# Fitting a minibinder to a MarR family regulator

This site on a DNA-binding MarR family transcriptional regulator from Microbacteriaceae poses a problem of mixed chemistry. Its helices and loops display hydrophobic side chains among arginines, glutamates and histidines. A binder has to cover the greasy patches while leaving nearby polar groups with a partner or access to water.

Target sequence: MPHEDLVRFAEAAHRDLATLLMAASRAVNEQALAALDPEGSSGIRLAHVPLIAELEPGGTRLVTLAGRLGITRQAVAALVRDLTEAGVTTVTSDPSDGRAQLVRLTDLGAAFCGRAADYLEQREQRWRGEYGDEALDAVRAVLAGFVGTTPAG

Starting minibinder, 92 residues: SLSGEDAISLVEYNINDGYYPDAIYALSKNADSLSDEQGANILLKLALGMASWGDPKDADALEAVGRQLAPKLDEDEKELFNKLARVYEAQR

The predicted pose of the binder on its target:
């Protein structure tokens, strides 16, 4: 039965190192968001973070964000609406094409990104103190090998 | 609320990046826009992803969205969902 093979796959995948990598990534990102929004009042969720990371200083077209995130334009519009309600983004017409919408960070959104950058730097130093430079460097080298990038970065 | 195709796009975005609480939220919020086939397929994809790569801490949320979408599933699909949910819970 195809169901039995899917269940076997799920059991095997759960024990796999890739599963631990995904879980660790989610856990540390949840911790970061909780530190940056301790009251949980912003409405910002982990799903919004990759969108914010794709925003360009002059604004980014909604269709461009959809392409970068690999989802439909209306799906990305829903994510943008959440961020706009949180005060993180604003949406305006693109002056070069009135049919296009530009998504821009607000001052509040930019300040949030600045606090996030500071948090990430401080977290790296805390991890190096907690786990040691050698362990962190080894982990970075292994992960860079998986991704195909140079670990020195 | 999103159309069925747009809801699937958003849910899959979260599944593919491993953001399972967000995937559950998006699925639950948009469930009424889904056909039975769409709802069954995406719920099973979610359950498979969670059982394969998820942190078992979200088991109650998976069960809740499973109950919400249960009317869209046939008996074989319900059986698969339940098996995947059990695998997910057992991986402590």
């Amino acid at each position: 039965m195809p169901h039995e093979d899917l269940v076997r796959f799920a059991e095997a995948a759960h024990r796999d190192l890739a599963t631990l990598l995904m879980a660790a990534s989610r856990a540390v990102n949840e911790q970061a968001l909780a530190a940056l929004d301790p009251e949980g009042s912003s409405g910002i969720r982990l799903a919004h973070v990759p969108l914010i990371a794709e925003l360009e200083p002059g604004g980014t077209r909604l269709v461009t964000l959809a392409g970068r995130l690999g989802i439909t334009r209306q799906a990305v519009a829903a994510l943008v609406r959440d961020l706009t309600e949180a005060g993180v983004t604003t949406v305006t017409s693109d002056p070069s094409d009135g049919r296009a919408q530009l998504v821009r960070l607000t001052d509040l959104g930019a300040a949030f990104c600045g606090r996030a950058a500071d948090y990430l730097e401080q977290r790296e130093q805390r991890w190096r103190g907690e786990y040691g430079d050698e362990a962190l460097d080894a982990v970075r080298a292994v992960l860079a090998g998986f991704v195909g990038t140079t670990p020195a970065g | 609320s999103l159309s069925g195709e747009d809801a699937i796009s958003l849910v899959e975005y979260n599944i593919n990046d491993g953001y399972y609480p967000d995937a559950i939220y998006a699925l639950s919020k948009n469930a009424d826009s889904l056909s039975d086939e769409q709802g069954a397929n995406i719920l099973l994809k979610l359950a498979l992803g969670m059982a394969s790569w998820g942190d078992p801490k979200d088991a109650d949320a998976l069960e809740a969205v499973g109950r919400q979408l249960a009317p869209k599933l046939d008996e074989d699909e319900k059986e698969l969902f339940n098996k995947l949910a059990r695998v997910y819970e057992a991986q402590r």

All structures and binding outcomes here are computed, not measured. Each round mutates the working design, the best so far, and is compared with it.

## Round 1: L10D/D76T/Q91Y

L10, in binder helix 1, rests against the target's L79. In helix 5, D76 grazes target H3 and Q91 meets target H14.

The combination is predicted to be deleterious and is dropped. No reliable bound structure emerges. A charge beside the target's leucine is a plausible cause, but the three effects cannot be separated.

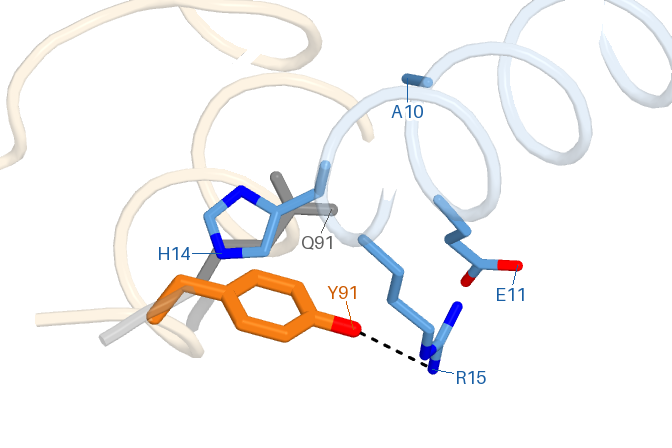
Q91Y near target A10, E11, H14 and R15, with the old side chain gray, the new one orange and target residues blue. These views use one predicted model apiece and draw its polar contacts as dashes; the discussion ignores those that don't recur across predictions.

## Round 2: L48F/V65I/Q91H

The binder's L48, in helix 3, touches target L6, while V65 in helix 4 has no steady target contact. Q91 lies against target H14.

This variant ranks higher and becomes the working design. F48 reaches both L6 and F9 on the target, H91 keeps glutamine's contact, and I65 stays off the interface. The added aromatic packing may help, though no mutation is tested alone.

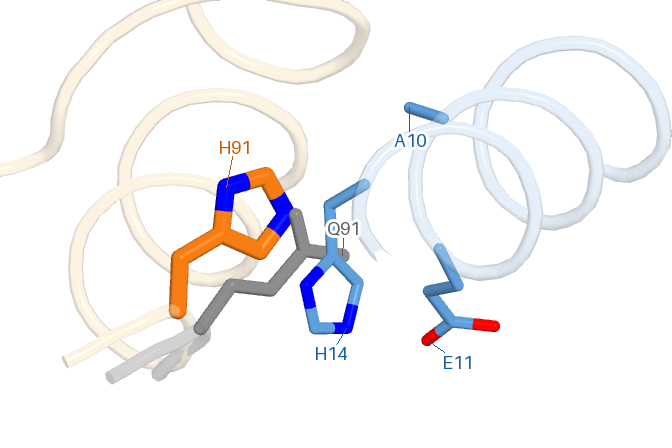
Q91H beside target A10, E11 and H14.

## Round 3: L2K/Y19F/K57Q

Three binder loop residues change. L2 contacts target Q74 and A78, Y19 covers target L46 and A47, and K57 forms a salt bridge with target E30.

Predicted binding is sharply reduced, and the set is discarded. The complex cannot be modelled with confidence, leaving it unclear whether the lost leucine, hydroxyl or salt bridge matters most.

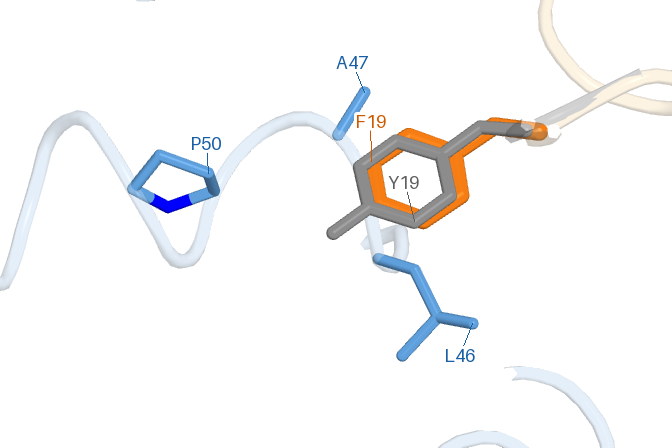
Y19F with target L46, A47 and P50.

## Round 4: Y25R

Y25, in binder helix 2, leans on the target's R45.

The calculation favors arginine, which is carried forward. R25 still touches target R45, bringing like charges together, and binder K57 loses its salt bridge to target E30. These contacts do not explain the gain.

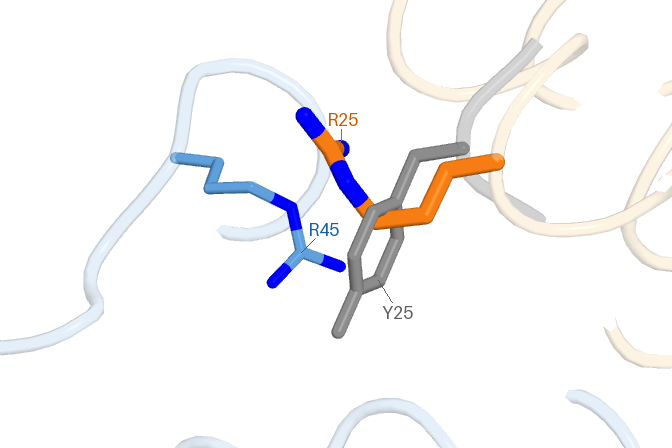
Y25R next to target R45.

## Round 5: D76E

This mutation lengthens an acidic side chain in binder helix 5 that only brushes target H3.

It is predicted to be neutral, so D76 stays. Glutamate makes fuller contact with the histidine, apparently to little effect.

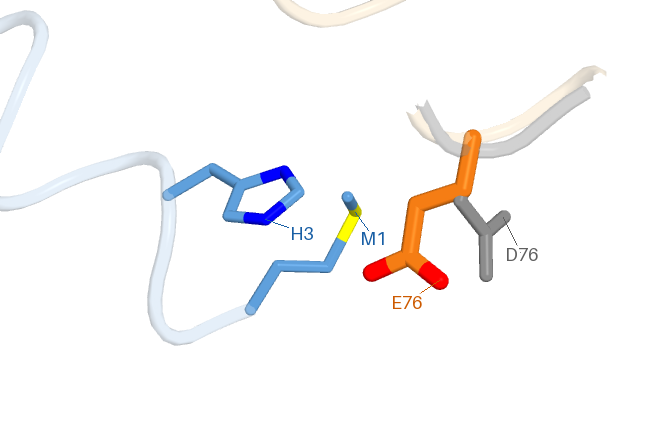
D76E near target M1 and H3.

## Round 6: D76N

The same binder aspartate, at the fringe of target H3, becomes an uncharged amide.

Predicted binding is essentially unchanged, and the mutation is not kept. The contact remains marginal, suggesting that the charge here contributes little.

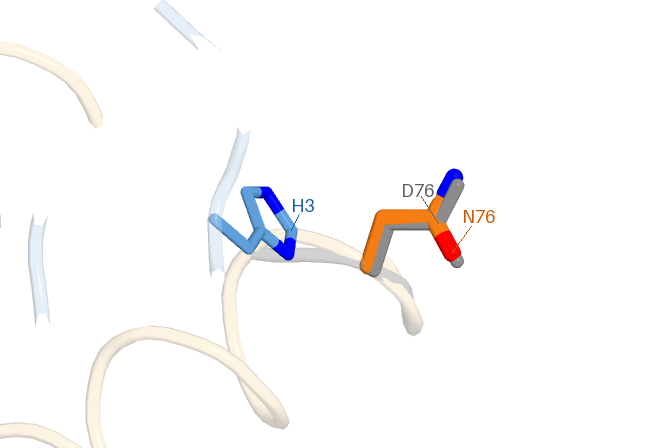
D76N with target H3.

## Round 7: D17Y

D17 sits in binder helix 1 without a consistent partner on the target.

The variant is expected to be a stronger binder and takes over as the working design. Y17 now meets target P50, as do the binder's Y13 and Y19, while H91 gains a hydrogen bond to target H14. Aromatic rings pair well with proline, so this cluster probably contributes to the improvement.

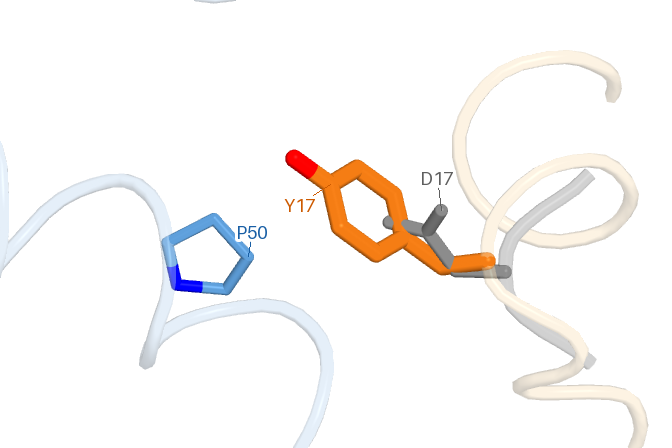
D17Y beside target P50.

## Round 8: D6T/Y13I/D22Y

In binder helix 1, D6 hydrogen-bonds to target T72 and touches target Q74. Y13 hydrogen-bonds to the target's A47 backbone and nestles among its A47, P50, L69, I71 and L79. In helix 2, D22 contacts target A47 and forms a salt bridge with target R45.

The trio ranks far lower and is set aside. No dependable binding arrangement is found, perhaps because several polar anchors and a well-surrounded ring change at once.

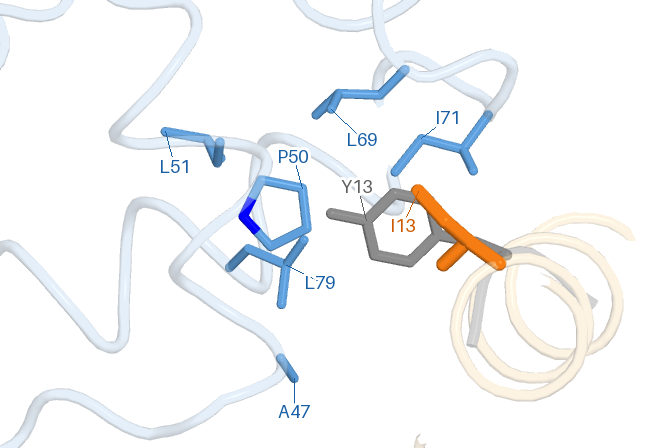
Y13I among target A47, P50, L51, L69, I71 and L79.

## Round 9: N14S

The binder's N14, in helix 1, makes only glancing contact with target A47.

Serine ranks about the same, leaving the working design as it is. Its contact is equally faint, so neither residue seems to do much for the interface.

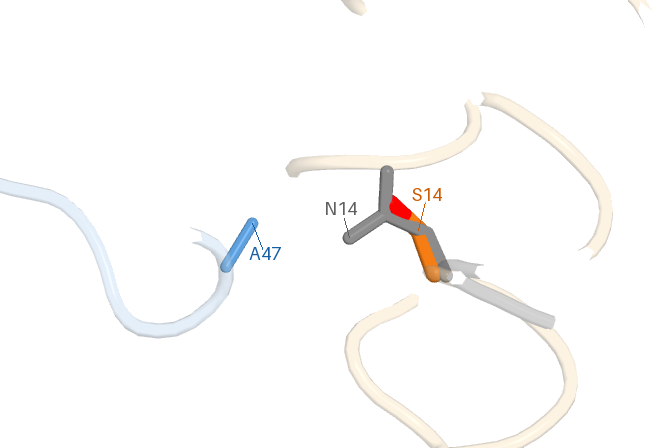
N14S near target A47.

## Round 10: D76E

Glutamate again replaces the aspartate that skims target H3, now in a binder carrying Y17.

The predicted effect is neutral, and D76 is retained. E76 has no steady target contact this time. Elsewhere, binder D22 regains a hydrogen bond to the target's A47 backbone and binder S52 touches target A10, without evident benefit.

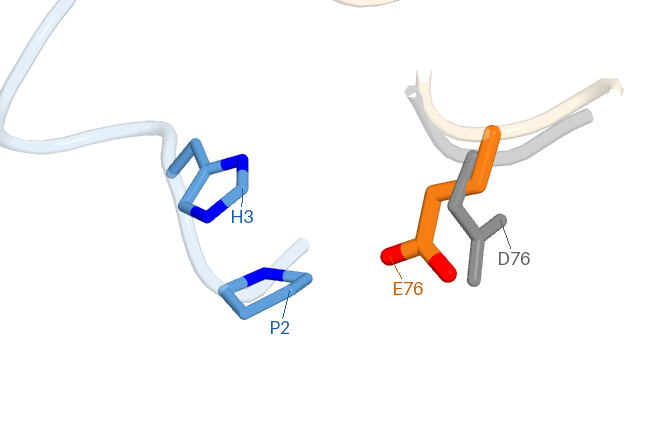
D76E with target P2 and H3.

## Round 11: L10V

The helix 1 leucine that meets target L79 becomes shorter while staying hydrophobic.

This is strongly disfavored by the calculation, so L10 remains. Valine touches the target's A75 instead of its L79, and binder L2 loses target Q74, although binder D22 regains its hydrogen bond to the target backbone. The position appears to need leucine's reach.

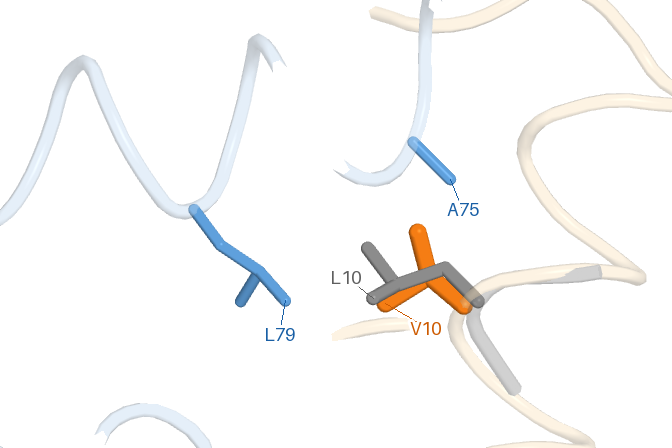
L10V beside target A75 and L79.

## Round 12: W53Y/Y88L

W53, in binder helix 3, lies against target F9, T19 and M22, and its backbone hydrogen-bonds to target R26. Y88, in helix 5, has no lasting target contact.

The pair is predicted to be beneficial and joins the working design. Y53 preserves tryptophan's interactions, and L88 stays off the interface. The contacts therefore reveal neither the reason nor which mutation is responsible.

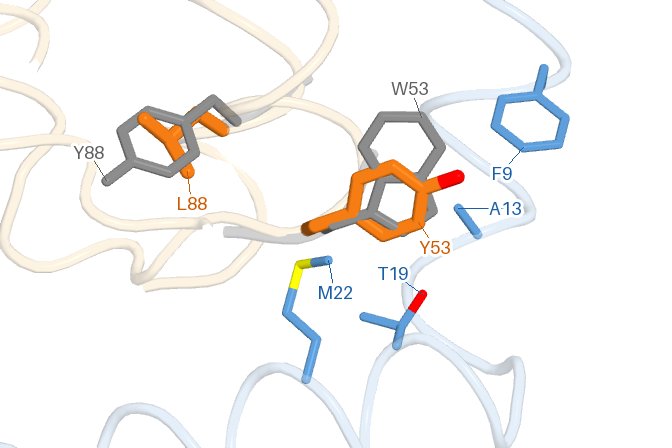
W53Y/Y88L with target F9, A13, T19 and M22.

## Round 13: Y20W/Y53R

Y20, in binder helix 2, now only grazes target M22 and R26. Y53 covers target F9, T19 and M22, with its backbone bonded to target R26.

Predicted binding is reduced, and both tyrosines stay. W20 just brushes target R26, while R53 loses the target F9 contact and the backbone hydrogen bond. Arginine may suit this largely hydrophobic patch poorly, though W20 could share the blame.

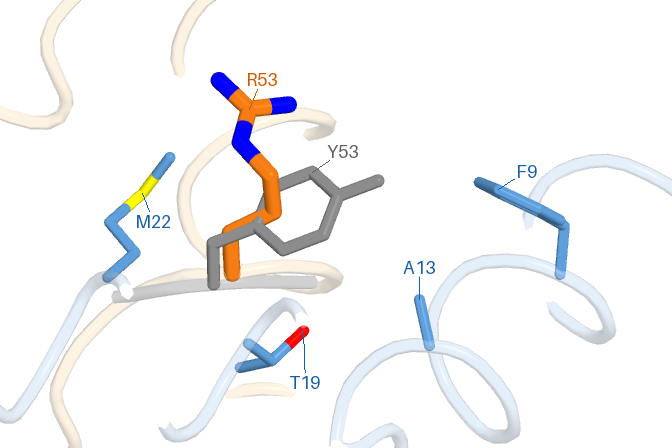
Y53R near target F9, A13, T19 and M22.

## Round 14: D22H

The binder's D22 sits against target R45 and A47, forming a salt bridge with the arginine and a hydrogen bond to the alanine's backbone.

The histidine variant is expected to be a much weaker binder and is rejected. It touches both residues but makes neither polar interaction, which suggests that the carboxylate is what counts.

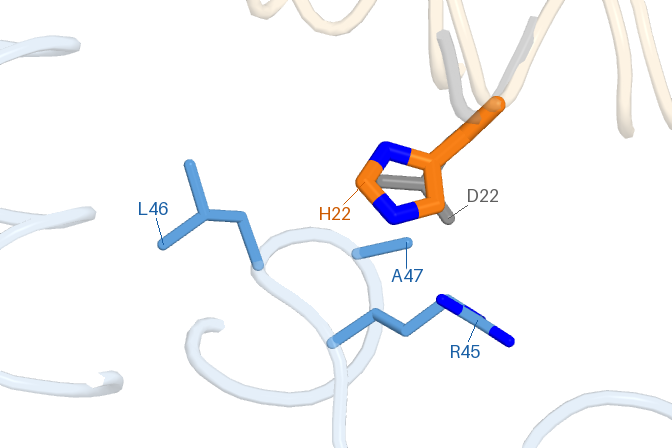
D22H beside target R45, L46 and A47.

## Round 15: D22A/R25M

Two charges leave binder helix 2: D22, which engages target R45 and A47, and R25, which lies alongside that same arginine.

This design ranks far lower and is not adopted. Neither new residue holds a target contact. Binder Y19 also loses target P50, and H91 its hydrogen bond to target H14. Losing the carboxylate is a likely cause, consistent with D22H, but R25M may contribute.

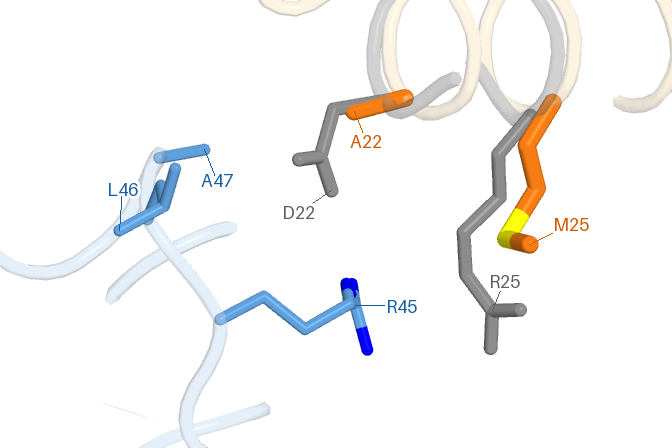
D22A/R25M with target R45, L46 and A47.

## The resulting design: D17Y/Y25R/L48F/W53Y/V65I/Y88L/Q91H

The best design is the one from round 12. It ranks far above the start, and its interface is predicted with confidence.

Final sequence: SLSGEDAISLVEYNINYGYYPDAIRALSKNADSLSDEQGANILLKLAFGMASYGDPKDADALEAIGRQLAPKLDEDEKELFNKLARVLEAHR

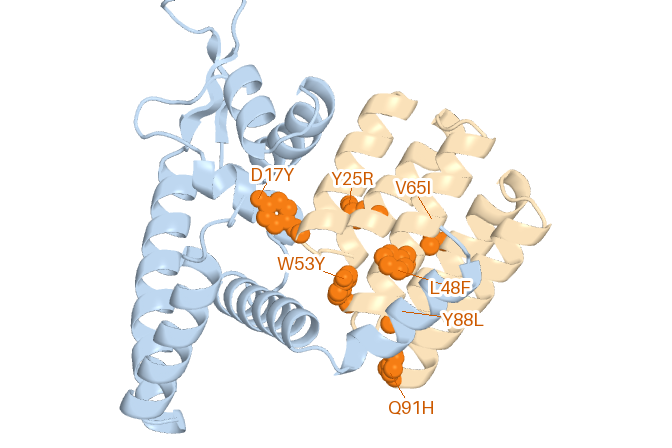
The final complex, with the target pale blue, the binder pale orange and side chains that differ from the start as orange spheres.

## What this target wants

The predictions most clearly favor two binder residues: a leucine at 10, long enough to reach target L79, and an aspartate at 22, paired with the target's R45 and A47 backbone. They also favor tyrosine at 17, joining Y13 and Y19 around target P50, and arginine at 25, for unclear reasons.

Evidence from combined mutations is less direct. It supports keeping the binder's hydrogen-bonding D6 and Y13, aromatic rings at 48 and 53 against target F9, and histidine at 91 beside target H14. Binder positions 14 and 76 tolerate the conservative changes tried.

To preserve predicted binding, avoid shortening L10 or removing the carboxylate at 22. Be wary, too, of putting a charge at 10 or 53, or changing the binder's L2, Y19 and K57 together.